Q: What is the target, and where does the antibody sit on it?

A: It is a YdaS family helix-turn-helix protein from Sutterella, possibly just one domain. The site is mostly helical, with adjoining loops. All structures and binding effects described here are computed predictions, not measurements.

Q: The sequences are these, numbered sequentially along each chain.

Target: MTRTTCKLNPVQMAIQAAGGRKKLAESLTPPITRQAVELWLHNGEVPPRRVAEVSRLTGIPKHLLSPLFKKDS

Starting Fv, heavy chain (HC) and light chain (LC): VH: QVQLVQSGAEVKKPGASVKVSCKASGYSFLFNYMHWVRQAPGQRLEWMGWILAVFDVTRYSQKFQDRVTITRDTSTTTAYMELSSLRSEDTAVYYCALLINDGDDPYIDIWGQGTMVTVSS VL: DIVMTQSPDSLAVSLGERATINCKSSQSLVGGSGRNNEFAWYQQKPGQPPNLLIYWVSKRASGVPDRFSGSGSGTDFTLTISSLQAEDVAVYYCHQNYFMVWTFGGGTKVEIK

The two are predicted to dock like this:
Amino acid sequence: MTRTTCKLNPVQMAIQAAGGRKKLAESLTPPITRQAVELWLHNGEVPPRRVAEVSRLTGIPKHLLSPLFKKDS
Amino acid sequence: QVQLVQSGAEVKKPGASVKVSCKASGYSFLFNYMHWVRQAPGQRLEWMGWILAVFDVTRYSQKFQDRVTITRDTSTTTAYMELSSLRSEDTAVYYCALLINDGDDPYIDIWGQGTMVTVSS
Amino acid sequence: DIVMTQSPDSLAVSLGERATINCKSSQSLVGGSGRNNEFAWYQQKPGQPPNLLIYWVSKRASGVPDRFSGSGSGTDFTLTISSLQAEDVAVYYCHQNYFMVWTFGGGTKVEIK
Repeated sequence: MTRTTCKLNPVQMAIQAAGGRKKLAESLTPPITRQAVELWLHNGEVPPRRVAEVSRLTGIPKHLLSPLFKKDS
Repeated sequence: QVQLVQSGAEVKKPGASVKVSCKASGYSFLFNYMHWVRQAPGQRLEWMGWILAVFDVTRYSQKFQDRVTITRDTSTTTAYMELSSLRSEDTAVYYCALLINDGDDPYIDIWGQGTMVTVSS
Repeated sequence: DIVMTQSPDSLAVSLGERATINCKSSQSLVGGSGRNNEFAWYQQKPGQPPNLLIYWVSKRASGVPDRFSGSGSGTDFTLTISSLQAEDVAVYYCHQNYFMVWTFGGGTKVEIK
């Protein structure tokens, strides 16, 4: 049981919204590896450079994907 | 086993509001997008919006964004779609739907039974 | 907004014959890698909610007979029923889920000739 079990992991939700780890990785421009998705999942956040794209793809607000974003960004 | 059970048929006058409920049974309510779709008699399916219950995040169709509000109650695993300022052209069957996968598994769709809303003078 | 245009509006096909339904999107449904199409086909029988038939362009949903197949890419998509059965009488809708916004086509009513 990880620390994120007590808090929602937005990367897990992004994976579900995209249709799986492979699907998420392939949907990005440029695409990323499944290993990169696993790293994001472990860290519990999307890298800031990819947040806008993941937010558009999944509908998850940017501030839930990375702590560097404010709630109305 | 996931099921969606909607509230019963409604008859409304123009200018009123309607609030349709959709109760989910099973685990999927919190972590899946619940969509709302309507279909006027003999017409195409129209998407109204979705809610992601875990974050209380919604997205609305541009057509409906000024009149629709989608909410949820996580303790009862129930979502609600409220449409205000009803007109006769809002007469339709209203559906809630989930499109589920377990991460890497194939999608399955779950639809509510539909709620007929009739708007007449 | 993406517009989904189906053709034909209705189709009468003899039992056991091939039925073909076309759908065109107003913009490409290809994702960043050129491989992800958020395109699906739904079947709706009278008095019932819609039911997922095919997703990701060509993947049959659970329990869908293999006489149903989907193909296409970019903006042009096709549903084929290789040998029409009596239970296939329904309205068929194409559907897109690009950027978590749903759009349905206008529907194609399939009848037995």

Each candidate is compared with the parent, the best design so far. What does HC Gly103Ala do?

A: Predicted affinity is about unchanged. This CDR-H3 glycine makes a backbone hydrogen bond with target Gly20, while alanine only grazes Gly19 and Arg21. That bond appears dispensable, and the parent stays.

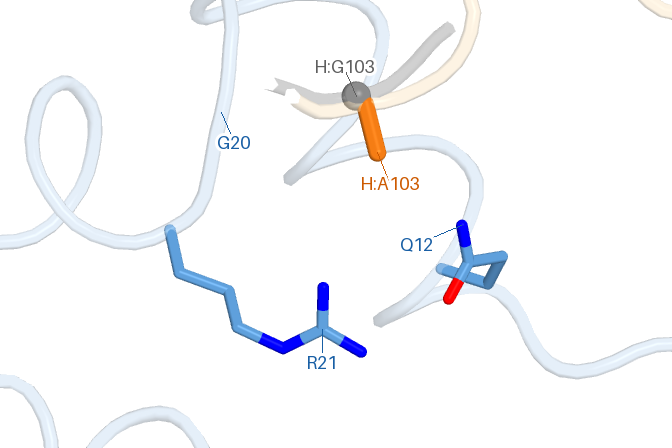
HC Gly103Ala by target Gly20 and Arg21, with the old side chain gray, the new one orange and target residues blue. Here and below, any dashes link polar atoms that lie close in one sampled model; the text goes by what most predictions agree on, which may be fewer bonds.

Q: And HC Arg59Gln, in CDR-H2?

A: It comes out behind in the prediction, with no reliable pose. The arginine only brushes target Gly59, so its contacts don't explain the loss.

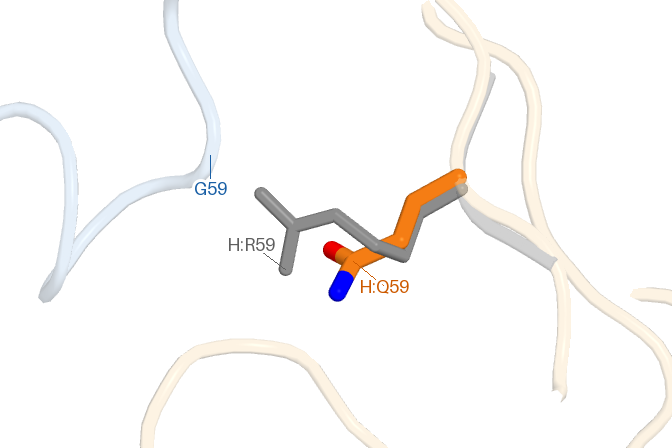
HC Arg59Gln near target Gly59.

Q: What about HC Tyr33Lys, in CDR-H1?

A: That is expected to hurt. Tyrosine rests against target Ala17 and hydrogen-bonds to the Thr58 backbone. Flexible, charged lysine probably cannot imitate a rigid ring with a hydroxyl, and its pose is uncertain.

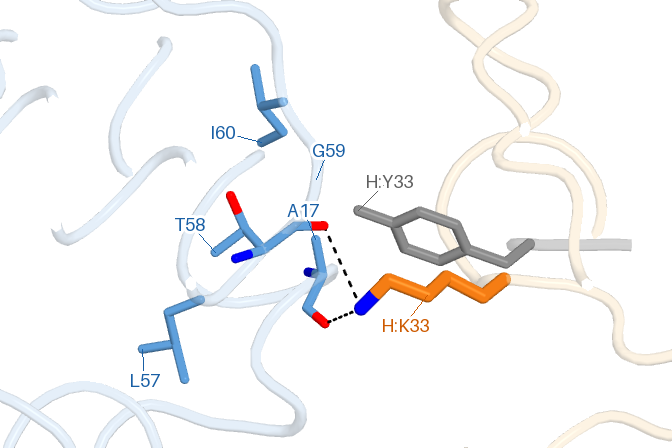
HC Tyr33Lys with target Ala17 and Thr58.

Q: How does HC Phe55Ile/Asp104Arg fare?

A: Predicted affinity is lower, and no dependable pose emerges. In the parent, the CDR-H2 phenylalanine covers target Leu8, Met13 and Leu64, and the CDR-H3 aspartate forms a salt bridge with Arg21. Either the smaller side chain or the reversed charge could be responsible.

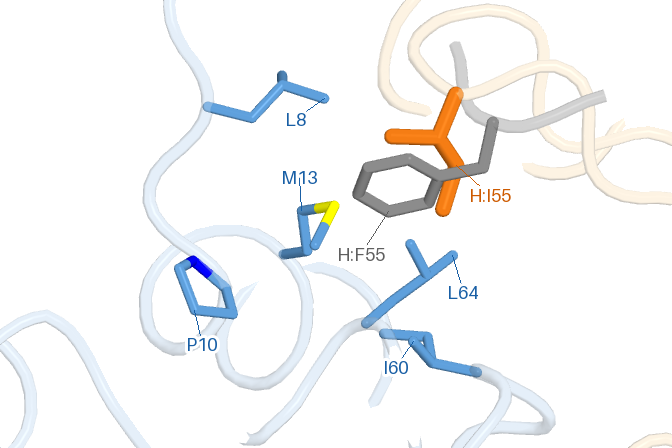
HC Phe55Ile among target Leu8, Met13 and Leu64.

Q: And HC Tyr33Asn/LC Asn36Tyr?

A: This candidate is expected to be a weaker binder. It removes the ring from target Ala17 and replaces a CDR-L1 asparagine that hydrogen-bonds to Lys23. The pose is doubtful, and the two effects cannot be separated.

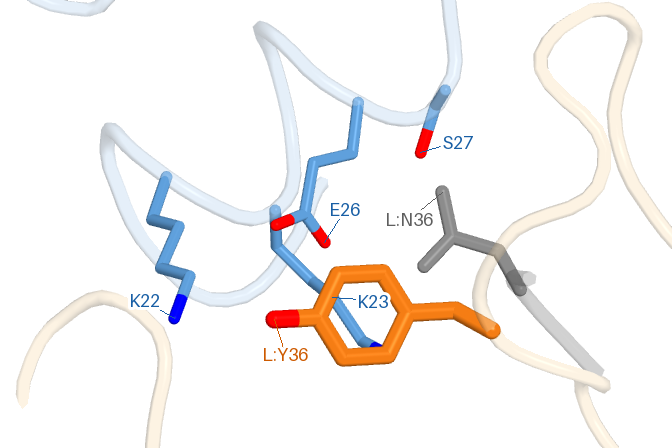
LC Asn36Tyr near target Lys23, laid onto the parent's pose.

Q: What happens with HC Tyr107Ser?

A: It falls behind in the prediction and cannot be placed with confidence. This CDR-H3 tyrosine just skims target Ala17, Ala18 and Gly19, too little to explain the result. It may support the loop's shape.

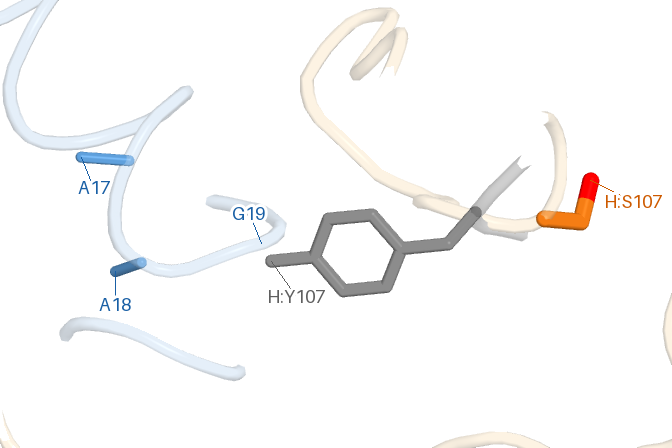
HC Tyr107Ser beside target Ala17, Ala18 and Gly19.

Q: And HC Tyr33Ser?

A: Predicted affinity drops, again without a trustworthy pose. Serine keeps a hydroxyl but is probably too short to both cover target Ala17 and reach the Thr58 backbone.

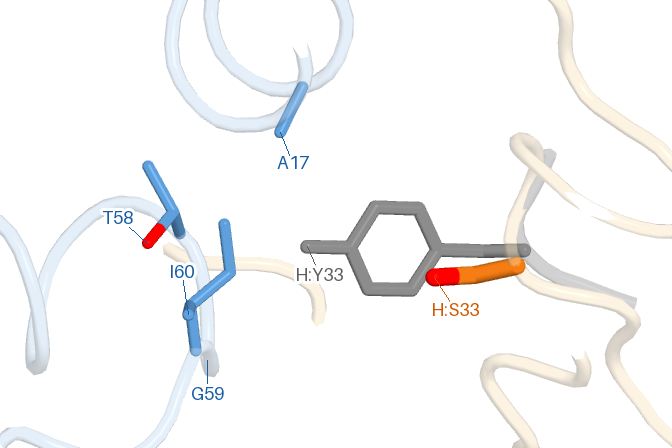
HC Tyr33Ser near target Ala17 and Thr58, laid onto the parent's pose.

Q: What does LC Met100Lys do in CDR-L3?

A: It comes out level in the prediction. Lysine keeps methionine's packing on target Thr58, and adds packing on Ala17 and a hydrogen bond to its backbone. Lost contacts, HC Val54 with target Leu8 and HC Gly103 with target Gly20, may offset that. The parent stays.

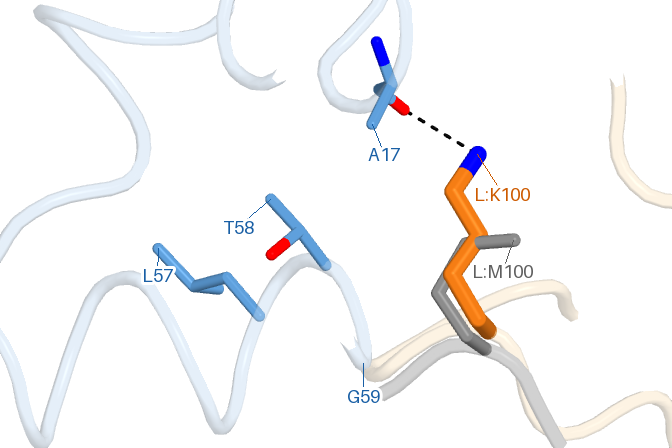
LC Met100Lys with target Ala17 and Thr58.

Q: And its neighbor, LC Phe99Tyr?

A: It is expected to make little difference. Both rings lie against target Arg56 and Leu57, and the hydroxyl finds no partner. Phenylalanine is kept.

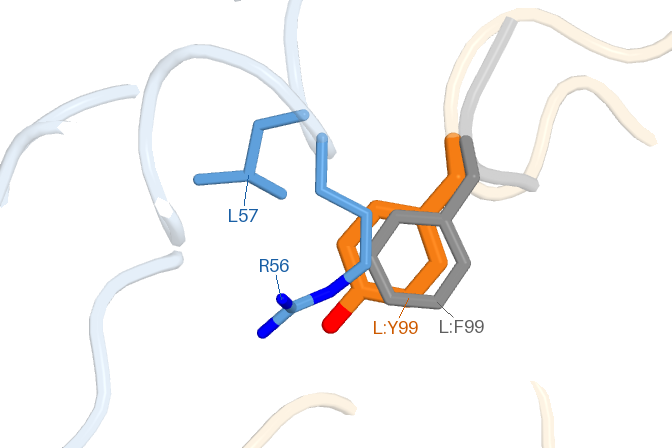
LC Phe99Tyr against target Arg56 and Leu57.

Q: What about HC Phe31Asn, in CDR-H1?

A: It is expected to help, and becomes the parent. Phenylalanine touches target Leu8 and Met13; asparagine keeps only Met13. Elsewhere, HC Asp104 gains a salt bridge with target Arg34, and LC Met100 reaches target Ala17. Shedding bulk may let the antibody settle better.

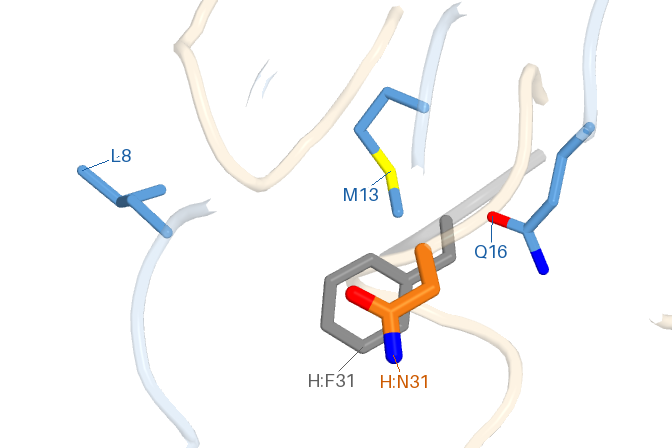
HC Phe31Asn with target Leu8, Met13 and Gln16.

Q: How does HC Leu52His/Phe55Tyr fare, both in CDR-H2?

A: Predicted affinity is much higher, making this the new parent. Leucine scarcely reaches target Met13 and Ile60, whereas histidine packs against Met13 and hydrogen-bonds to Gln16. Tyrosine keeps phenylalanine's contacts with Pro10, Met13 and Leu64, adds Leu8 and Asn9, and hydrogen-bonds to the Asn9 backbone.

The pose also shifts. HC Tyr33 trades its bond with the target Thr58 backbone for one with the Met13 backbone, and the HC Asn31 backbone bonds to target Gln16. Rings that both pack and hydrogen-bond seem to suit this partly polar patch, but neither replacement can be credited alone.

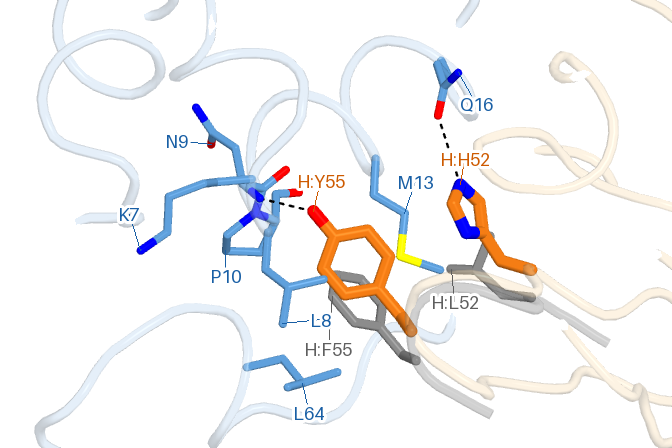
HC Leu52His/Phe55Tyr with target Asn9, Met13 and Gln16.

Q: And HC Tyr33Gly?

A: It comes out far behind in the prediction, lacking a reliable pose. Tyrosine now lies across target Met13, Gln16 and Ala17, and glycine has no side chain to fill that space or supply the hydrogen bond.

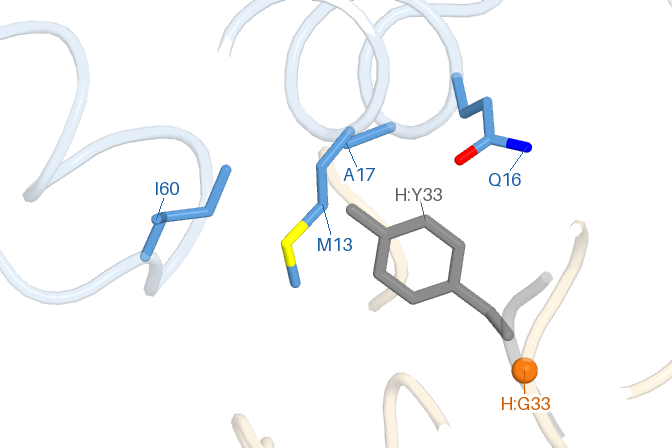
HC Tyr33Gly by target Met13, Gln16 and Ala17, laid onto the parent's pose.

Q: What does HC Trp50Tyr/LC Ser33Asn do?

A: It is expected to be a weaker binder. In CDR-H2, tryptophan's packing on target Met13 gives way to a tyrosine hydrogen bond with the Thr58 backbone, which HC Arg59 stops bonding to. HC Tyr55 also leaves target Leu64. In CDR-L1, serine and asparagine alike only graze target Glu26.

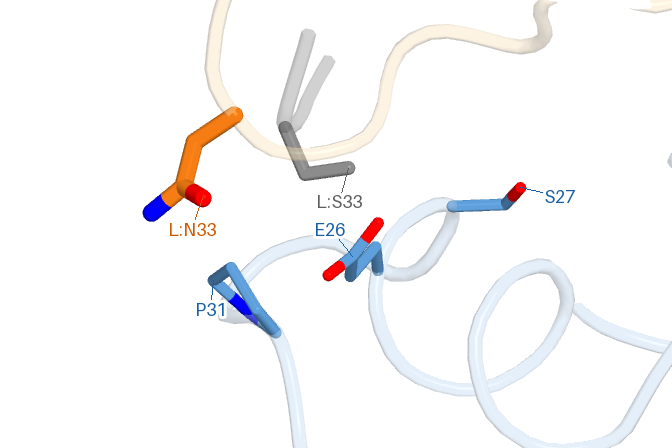
LC Ser33Asn near target Glu26.

Q: What about LC Tyr98Arg, in CDR-L3?

A: Predicted affinity is lower. Tyrosine only brushes target Leu57, and arginine makes no lasting contact. The pose shifts, however, and despite some new contacts HC Arg59 loses its bonds to the target Arg56 and Leu57 backbones. The ring may help position the antibody.

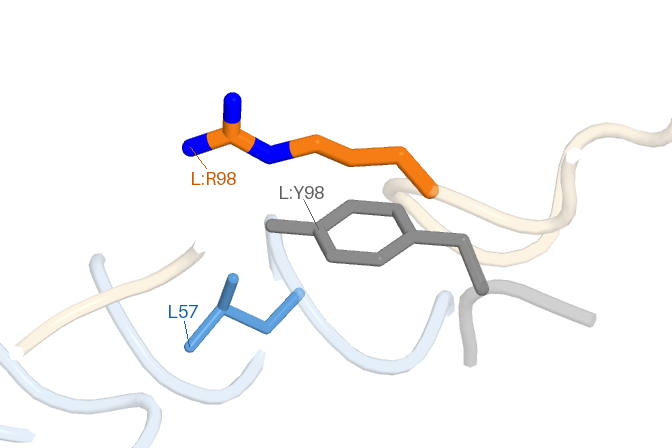
LC Tyr98Arg near target Leu57.

Q: And HC Trp50Tyr/LC Gly32Asn?

A: The pair is expected to hurt. The CDR-L1 position loses its faint contact with target Glu26. HC Tyr50 again gives up target Met13 and bonds to the Thr58 backbone in place of HC Arg59. That recurring exchange suggests tryptophan fits better, though this replacement is never made alone.

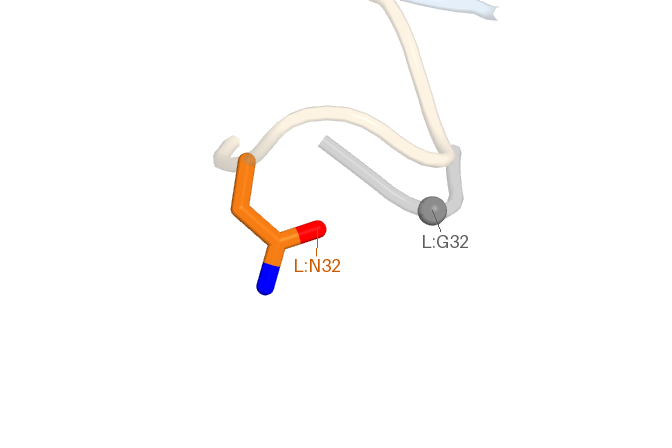
LC Gly32Asn, with the parent laid onto the new pose and no target residue close enough to draw.

Q: How does LC Phe99Gly/Met100Gln fare?

A: It is expected to be a much weaker binder, and its pose is uncertain. The parent's phenylalanine now nestles among target Ala17, Ala18, Ser27, Leu57 and Thr58, with methionine also on Ala17. The pair removes much of that nonpolar cover.

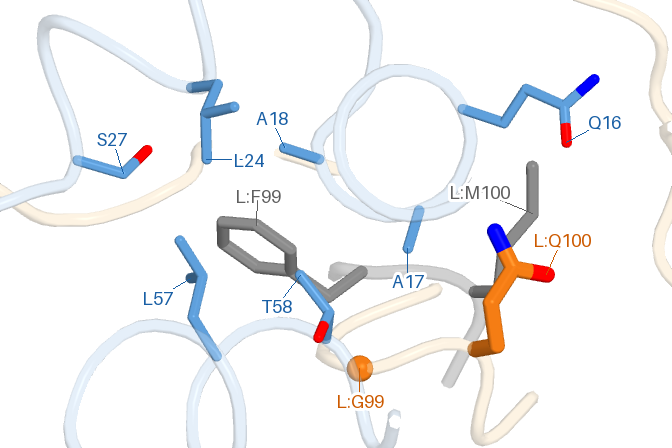
LC Phe99Gly/Met100Gln with target Ala17, Ala18, Leu57 and Thr58.

Q: And LC Phe99Ser?

A: Predicted affinity is far lower, with no dependable pose. Replacing this ring alone is enough, presumably because small, polar serine leaves the space between target Ala18 and Leu57 unfilled.

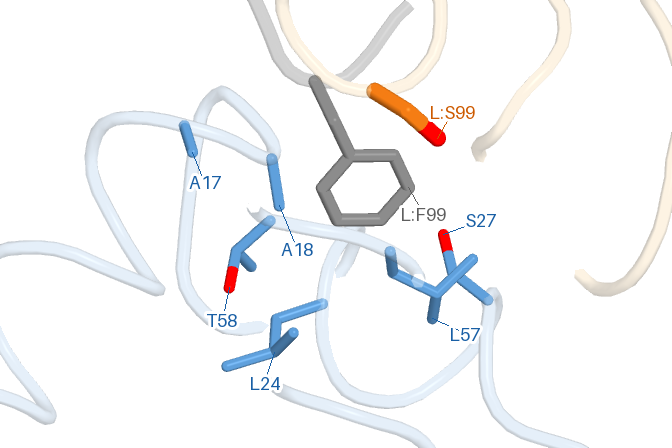
LC Phe99Ser near target Ala18 and Leu57, laid onto the parent's pose.

Q: What about LC Asn37Tyr/Glu38Asp, in CDR-L1?

A: It lands far behind in the prediction and cannot be placed reliably. Both original residues hold target Lys23, asparagine by a hydrogen bond and glutamate by a salt bridge. Tyrosine may crowd the lysine, or the shorter aspartate may fall short of it.

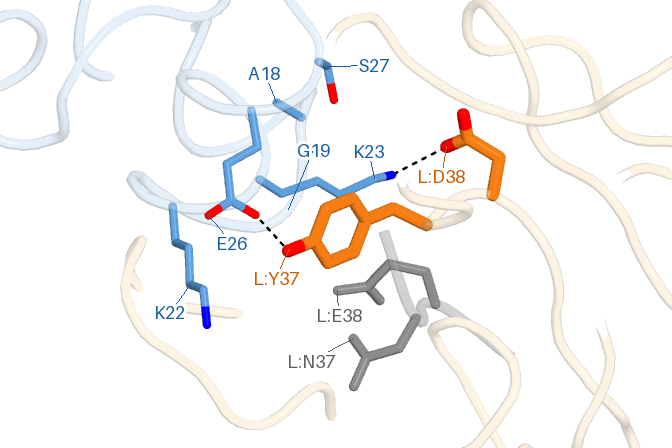
LC Asn37Tyr/Glu38Asp around target Lys23.

Q: Which design is best overall?

A: HC Phe31Asn/Leu52His/Phe55Tyr, with the light chain unchanged. Its modelled interface is confident, and its predicted affinity is far above that of the start.

Its sequence: VH: QVQLVQSGAEVKKPGASVKVSCKASGYSFLNNYMHWVRQAPGQRLEWMGWIHAVYDVTRYSQKFQDRVTITRDTSTTTAYMELSSLRSEDTAVYYCALLINDGDDPYIDIWGQGTMVTVSS VL: DIVMTQSPDSLAVSLGERATINCKSSQSLVGGSGRNNEFAWYQQKPGQPPNLLIYWVSKRASGVPDRFSGSGSGTDFTLTISSLQAEDVAVYYCHQNYFMVWTFGGGTKVEIK

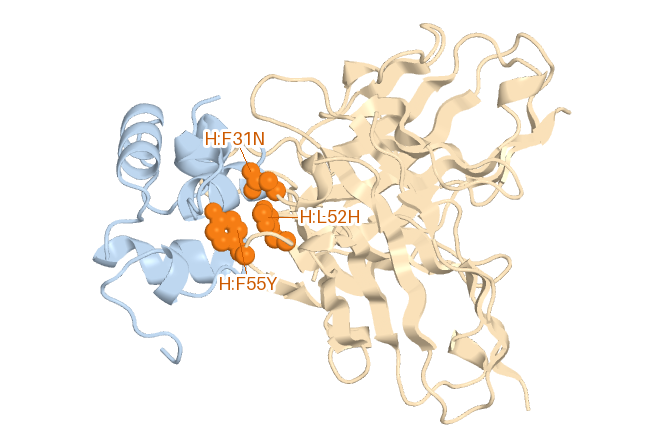
The final complex, target pale blue and binder pale orange, with side chains that differ from the start as orange spheres.

Q: What does this target want from a binder?

A: The predictions favor rings around target Met13: HC Tyr33, Trp50, His52 and Tyr55, with the tyrosines bonding to the target's backbone and the histidine to Gln16. Nearby, HC position 31 does better with asparagine than phenylalanine.

They also favor an aromatic at LC position 99 against target Ala17, Ala18 and Leu57, HC Arg59 along the target backbone from Arg56 to Thr58, and LC Asn37 and Glu38 together on target Lys23.

They argue against small or flexible residues at HC 33 and small ones at LC 99. Lightly touching residues also call for caution, since replacing HC Tyr107 or LC Tyr98 lowers predicted affinity.